Designing a nanobody against an AMED_5909 family protein

The target, an AMED_5909 family protein from Pseudonocardiaceae, possibly a single domain of it: MGKQTDFWAVAMTARTLQEVHEVLSRLEPPPDAAPATKRDYHLRSIEVYERIADVDRGHHHEALYWVGREHRKATEHRIS

The starting nanobody, numbered sequentially along the chain rather than by an antibody scheme: EVQLVESGGGLVQAGGSLRLSCVASGITISNAFMAWYRQPPGNERDWVATIFKRILFYADSVKGRFTVSRDNAKNTLYLQMNSLEPEDTATYYCWDFSRDIWGQGTLVTVSS

Predicted structure:
Amino acid sequence: MGKQTDFWAVAMTARTLQEVHEVLSRLEPPPDAAPATKRDYHLRSIEVYERIADVDRGHHHEALYWVGREHRKATEHRIS
Amino acid sequence: EVQLVESGGGLVQAGGSLRLSCVASGITISNAFMAWYRQPPGNERDWVATIFKRILFYADSVKGRFTVSRDNAKNTLYLQMNSLEPEDTATYYCWDFSRDIWGQGTLVTVSS
């Protein structure tokens, strides 16, 4: 049995928006990652930011801004 | 095999309403990010609405007129379209974010 830190689980235990930003930055895929990998990151980030908006009430509106930003990144789609 | 099948499109007068359906198979939509997109004739595909659990998003152009919902028992995604305008004319697609799978689309034509 190997040791594996699940930083998504860590993100869901964060108590402040700043902690969310720090943990998610470690999870962000590299610029050359496959589009599906980048989309999955942004989708998962939505749920994290939605949660922290209710936990870190002093930053509620800022967290909701990030919810919208992550959603927009997940919906960016080029139709050829 | 995962499939998405849209239906409910048609010809409708401006000011009218339509309800679109997207029946999913091979995937359980209650645990998936799902979206509606539309492609107006001669234009790019534009995002319309997103649903994940209780989290909902709408494009500014449809807020207050369109409602996305789902029926988990039927594994079906819905788009209720009210107060339709000629600019809503497009082929409407449902999309699974994680699997990058599109339906075949259903055409909505809104006449003035």

Every structure and every effect on binding described here was computed, and none was measured.

1. The first design changed the nanobody's aspartate 100 to serine, in CDR3, and predicted binding stayed about the same. Asp100 had formed a salt bridge with the target's Arg39, and the smaller, uncharged serine made a hydrogen bond to the same residue. Elsewhere, the nanobody's Tyr37 lost its hydrogen bond to the backbone of target Thr75, and its Trp95 came away from target Arg39 and His77. A neutral polar partner seemed to be enough for Arg39 in this setting, but it offered no advantage, so the starting sequence remained the running best.

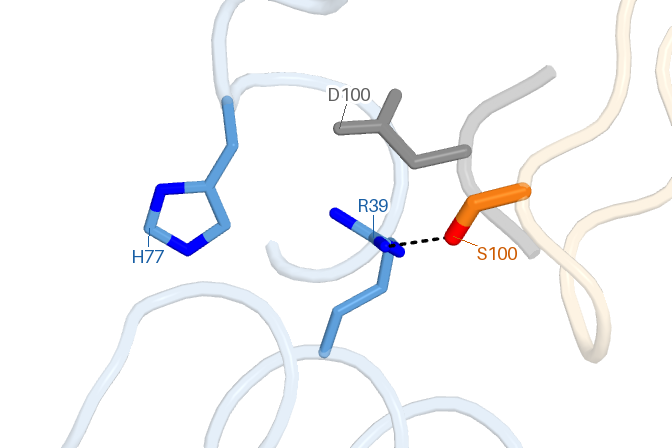
Aspartate 100 to serine near target Arg39 and His77, with the old side chain in gray, the new one in orange and the target's residues in blue. Here and below, any dashes link polar atoms that lie close in one sampled model; the text goes by what most predictions agree on, which may be fewer bonds.

2. Swapping serine 98 to arginine, also in CDR3, made predicted binding much stronger. The serine had only grazed the target's Leu43. Arginine lay against that leucine and reached a salt bridge with target Asp40, which suits a side chain built as a long hydrocarbon stem with a charged tip. Those new contacts probably outweighed several apparent costs: Arg98 sat near the target's similarly charged Arg44, the nanobody's Asp100 lost its salt bridge with Arg39, and its Trp102 left target His77. This design became the running best, and Arg98 was carried forward.

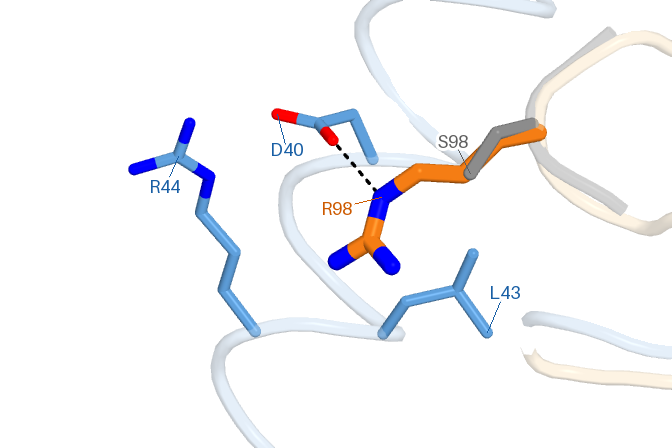
Serine 98 to arginine, shown with target Asp40, Leu43 and Arg44.

3. In CDR2, changing lysine 53 to arginine left predicted binding essentially where it was. The lysine had paired with the target's Glu47, and the arginine formed the same salt bridge. Over in CDR3, Asp100 regained its salt bridge with target Arg39 and nestled against it, with no clear overall benefit. Both lysine and arginine are long and positively charged, and Glu47 appeared equally well served by either. The running best kept Lys53.

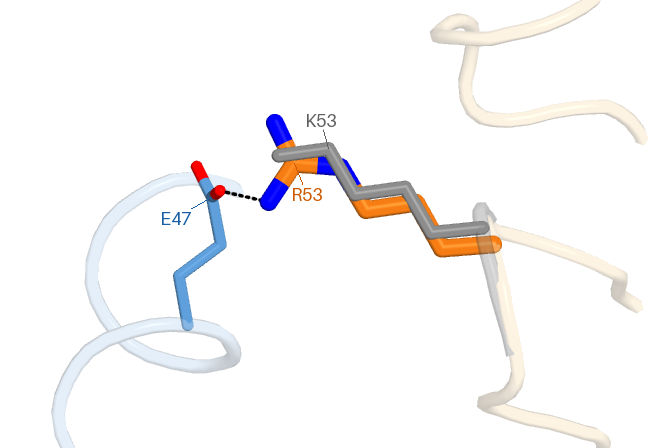
Lysine 53 to arginine, beside target Glu47.

4. Predicted binding was weaker when phenylalanine 33, in CDR1, was changed to valine. The phenylalanine ring had covered Leu43 and Ile46, hydrophobic neighbors one turn apart on a target helix, whereas valine made only glancing contact with Leu43. Other nanobody residues picked up contacts: Phe52 met target Ile46, Arg54 formed a salt bridge with target Glu50, and Asp100 paired with Arg39. These did not make up the difference, which suggests that the ring's fit over the hydrophobic patch was worth more. Phe33 stayed.

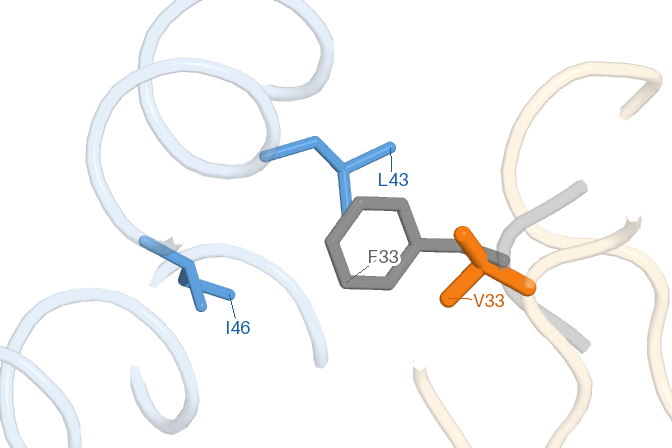
Phenylalanine 33 to valine, with target Leu43 and Ile46.

5. The next design took arginine 98 to glycine, and predicted binding was far weaker. The arginine had supplied a salt bridge to target Asp40 and a contact with Leu43. With glycine, the nanobody could not be placed reliably on the target, so there were no new contacts to interpret. Glycine has no side chain to do either job, and it may also have loosened the CDR3 loop. The swap was dropped.

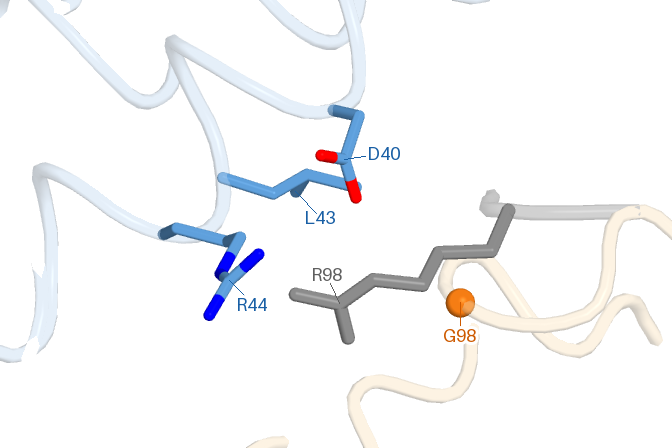
Arginine 98 to glycine, with target Asp40, Leu43 and Arg44 drawn.

6. Changing arginine 98 to tyrosine also gave much weaker predicted binding than the running best, and the geometry of the complex was again uncertain. Tyrosine is large enough that it might have touched the target's Leu43, but its rigid, neutral ring cannot form a salt bridge with Asp40. Bulk alone was evidently no substitute for arginine's flexible reach and positive charge. The missing salt bridge may not be the whole explanation, since the original serine lacked it too and still gave a defined complex. Arg98 was retained.

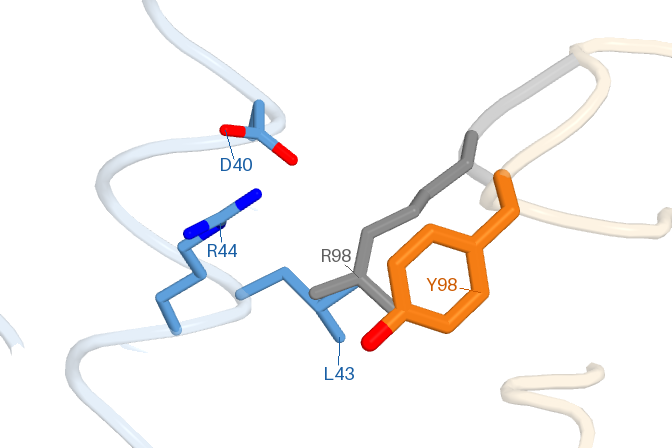
Arginine 98 to tyrosine, alongside target Asp40, Leu43 and Arg44.

7. A swap of isoleucine 55 to valine, in CDR2, weakened predicted binding sharply. In the running best, Ile55 rested against the target's Glu50, a residue that offers a short hydrocarbon stretch as well as a charge. The valine design settled into no dependable position on the target. Valine is just one carbon shorter than isoleucine, so lost reach is a plausible cause, although the contacts do not explain why so small a change cost so much. The running best was unchanged.

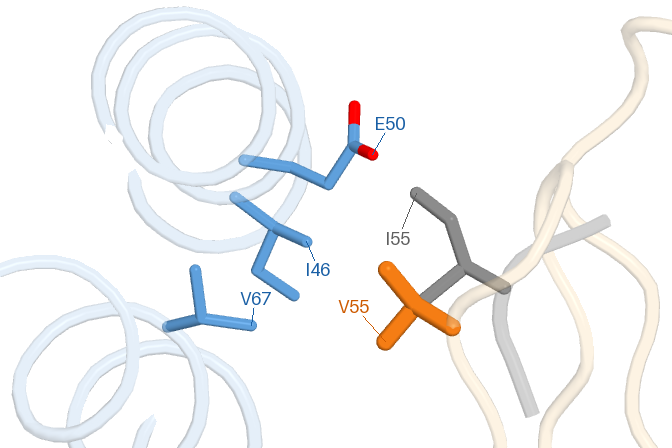
Isoleucine 55 to valine, near target Ile46, Glu50 and Val67.

8. With tryptophan 95 changed to glutamate, at the base of CDR3, predicted binding became far weaker. The tryptophan had lain against the target's Arg39. Glutamate might seem a natural partner for an arginine, but it made no consistent contact with the target at all. The nanobody's Phe97 also lost touch with target Arg39 and Ala74, and its Tyr37 lost the hydrogen bond to the Thr75 backbone. The broad tryptophan ring probably both gave Arg39 a surface to lie on and supported the neighboring contacts. Trp95 was kept.

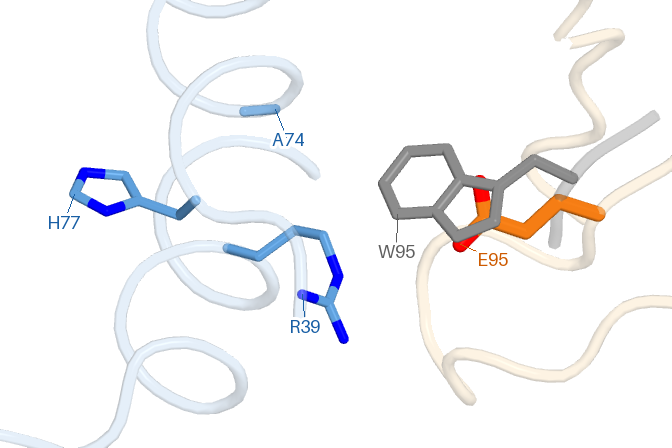
Tryptophan 95 to glutamate, shown with target Arg39, Ala74 and His77.

9. Changing isoleucine 55 to leucine made predicted binding stronger. Leucine sat against the target's Glu50, just as isoleucine had, and the one contact gained was away from the swap, where the nanobody's Asp100 restored its salt bridge with target Arg39. That bridge had also returned in designs 3 and 4 without an improvement, so the contacts alone do not account for the result. Leucine has the same atoms as isoleucine but branches farther from the backbone, which may have given a more comfortable fit. This became the running best, carrying both Leu55 and Arg98.

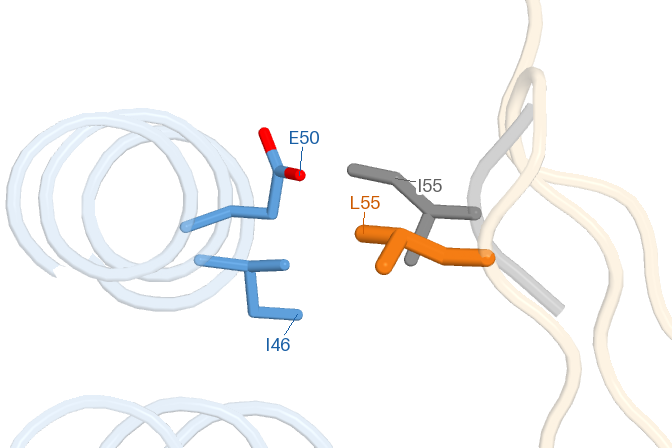
Isoleucine 55 to leucine, with target Ile46 and Glu50.

10. The swap of phenylalanine 33 to isoleucine left predicted binding much weaker. Where the phenylalanine had spanned the target's Leu43 and Ile46, the isoleucine design gave no trustworthy arrangement of the two proteins. Isoleucine is strongly hydrophobic and larger than valine, yet neither could stand in for the ring. Both branch close to the backbone and lack a flat face, so shape and reach seem to matter here beyond hydrophobicity. The running best held on to Phe33.

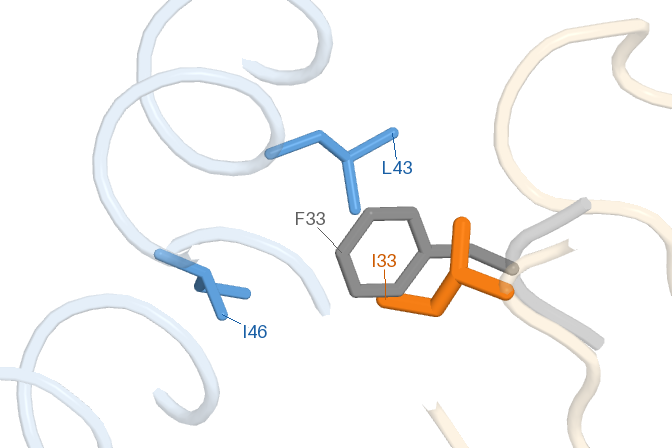
Phenylalanine 33 to isoleucine, next to target Leu43 and Ile46.

11. Lysine 53 to arginine was tried again, now with Leu55 close by, and predicted binding was about level with the running best. Arginine once more took over the lysine's salt bridge to the target's Glu47, and no other contacts changed. The same result in both backgrounds supports the idea that this position supplies a positive charge and is indifferent to which of the two residues carries it. Lys53 remained.

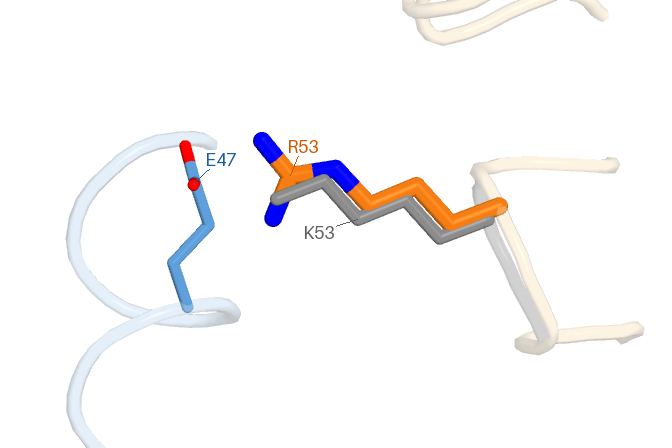
Lysine 53 to arginine in the Leu55 background, with target Glu47.

12. Changing phenylalanine 97 to leucine, in CDR3, made little difference to predicted binding. The phenylalanine had touched the target's Arg39, Leu43, Ala74 and Thr75, while its backbone formed a hydrogen bond with Arg39. Leucine kept that hydrogen bond and the Leu43 contact but gave up the rest, and the nanobody's Arg98 moved against target Arg44. The backbone bond and some hydrophobic cover for Leu43 may therefore be what counts most at this position. With nothing gained overall, the running best kept Phe97.

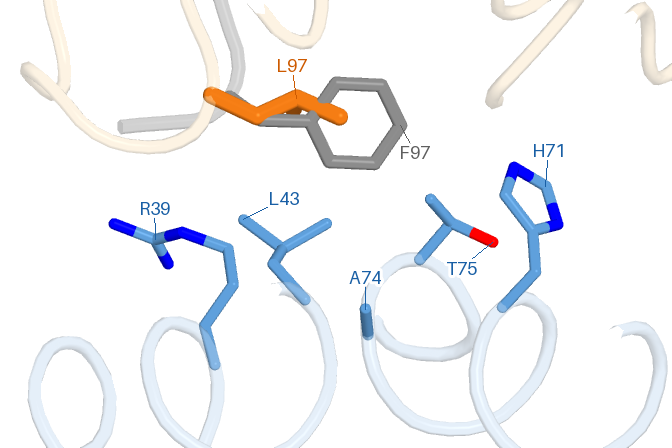
Phenylalanine 97 to leucine, among target Arg39, Leu43, His71, Ala74 and Thr75.

13. Predicted binding fell a long way with the swap of aspartate 100 to leucine. The aspartate had been tucked against the target's Arg39 in a salt bridge, and leucine hardly reached that residue. Arg39 also lost its contact with the nanobody's Trp95 and its hydrogen bond to the Phe97 backbone. Nanobody Tyr37 gave up its bond to target Thr75, and both Tyr37 and Trp95 now touched target Ile79. Since serine had been tolerated here in the starting design, the likely problem was placing a bulky, nonpolar group beside Arg39, more than losing the charge itself. Asp100 stayed.

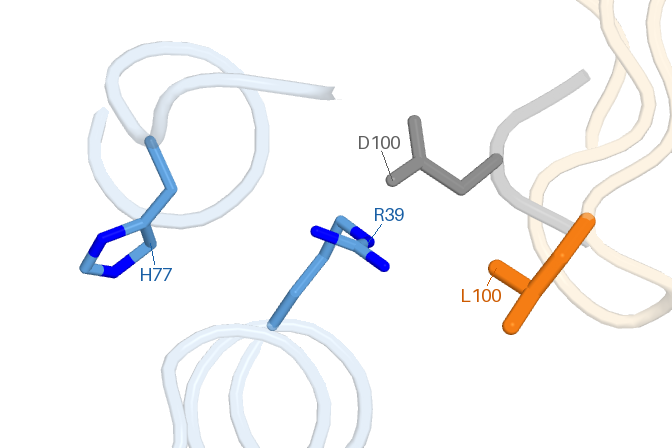
Aspartate 100 to leucine, near target Arg39 and His77.

14. In CDR2, threonine 50 to leucine produced far weaker predicted binding. The threonine had fitted against the target's His71 and formed a hydrogen bond with it, while the leucine design could not be positioned with any certainty. Leucine has no hydroxyl and takes up more room, in a spot where the nanobody's Trp47 and Phe57 also meet His71. The lost bond, crowding or both could be responsible, and this swap alone cannot separate them. Thr50 was retained.

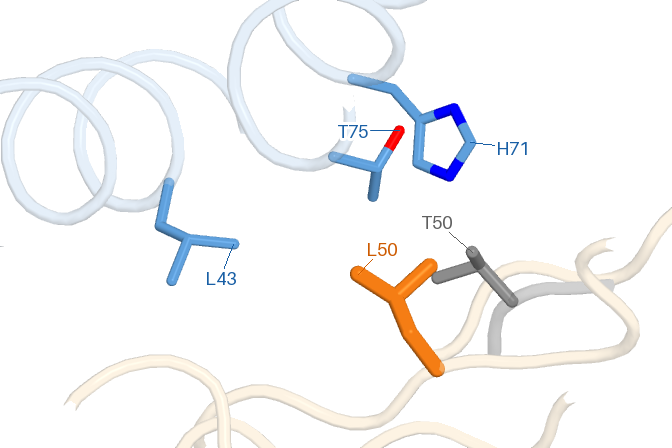
Threonine 50 to leucine, with target Leu43, His71 and Thr75.

15. When tryptophan 95 was changed to aspartate, predicted binding was much weaker. Instead of lying against the target's Arg39 as tryptophan had, the aspartate formed a salt bridge with target Arg78. The nanobody's Asp100 also paired with Arg78, and Phe97 touched it while losing target Ala74. The hydrogen bond from nanobody Tyr37 to the Thr75 backbone disappeared, as it had with glutamate at position 95. New salt bridges thus came with a poorer design, probably because neither acidic residue could replace the support of the large ring. The swap was not carried forward.

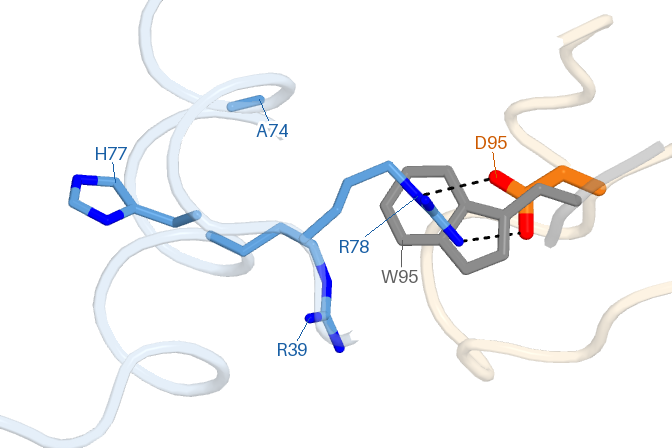
Tryptophan 95 to aspartate, shown with target Arg39, Ala74, His77 and Arg78.

16. Changing phenylalanine 57 to threonine, in CDR2, brought a large drop in predicted binding. The phenylalanine had stretched across the target's Val67 and His71, offering a nonpolar surface to one and an aromatic neighbor to the other. The threonine design yielded no reliable model of the complex. A short, polar side chain would probably leave that stretch of helix uncovered. Phe57 remained in the running best.

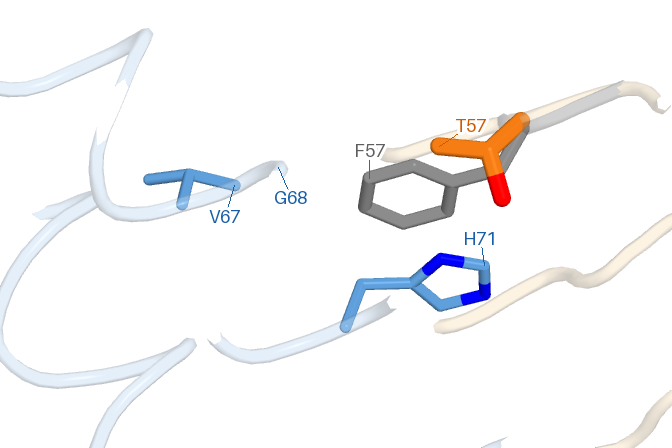
Phenylalanine 57 to threonine, with the variant laid onto the earlier design's pose and target Val67, Gly68 and His71 drawn.

17. Predicted binding was far weaker after a swap of leucine 55 to lysine. Leucine had leaned against the target's Glu50, and a positive charge might have been expected to pair with that residue, but the lysine design found no well-defined placement. Taken with the valine and isoleucine results, this suggests that the position needs a nonpolar side chain of a particular size and shape, even with an acidic residue opposite. Leu55 was kept.

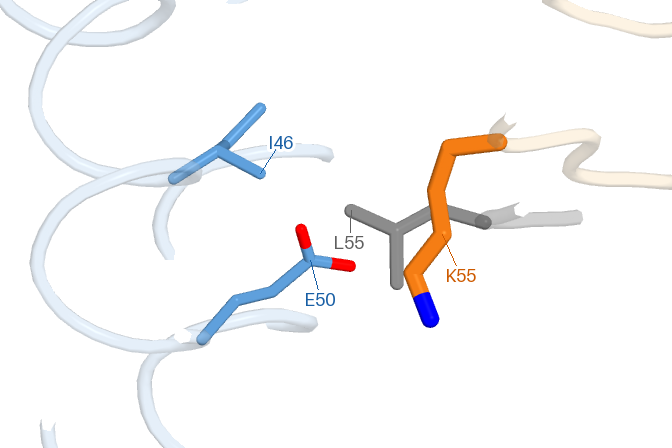
Leucine 55 to lysine, near target Ile46 and Glu50.

The best design overall was design 9, which combined serine 98 to arginine with isoleucine 55 to leucine. Its predicted binding was much stronger than that of the starting nanobody, though the modelled interface was only moderately certain.

Its sequence: EVQLVESGGGLVQAGGSLRLSCVASGITISNAFMAWYRQPPGNERDWVATIFKRLLFYADSVKGRFTVSRDNAKNTLYLQMNSLEPEDTATYYCWDFRRDIWGQGTLVTVSS

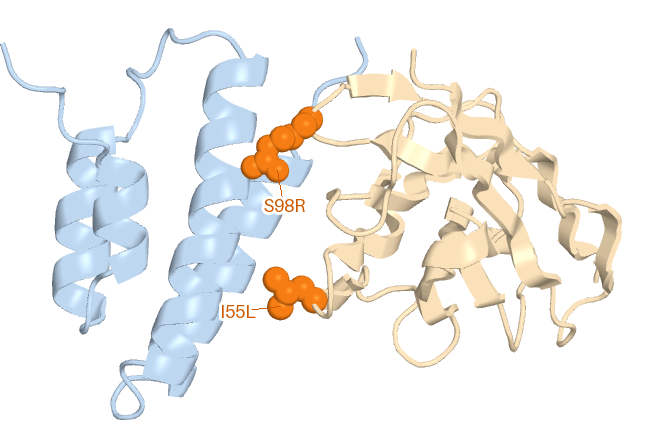
The whole final complex, with the target in pale blue, the nanobody in pale orange and the side chains that differ from the start as orange spheres.

Against this mostly helical site, the predictions favored hydrophobic cover with a few well-placed polar partners. In CDR3, they favored arginine at nanobody position 98 to pair with target Asp40 and lie along Leu43. Target Arg39 was best served by tryptophan at 95, a backbone hydrogen bond from 97, and a small polar residue at 100, where aspartate or serine worked. Position 97 accepted either phenylalanine or leucine.

In the other loops, the predictions favored phenylalanine at 33 over target Leu43 and Ile46, phenylalanine at 57 over Val67 and His71, and threonine at 50 to bond with His71. Either lysine or arginine at 53 suited target Glu47, and leucine at 55 did best against Glu50. The nanobody's Tyr37, Trp47 and Phe52 also met the target, but were never varied.

The predictions disfavored shrinking the rings at 33 and 57, putting leucine in place of the small polar residues at 50 and 100, using valine at 55, and giving up Arg98 for glycine or tyrosine. They also disfavored trading a well-fitted hydrophobic residue for a charge just because an opposite charge lay nearby, as at 55 and 95. The added charge that improved predicted binding went where the original side chain had hardly engaged the target.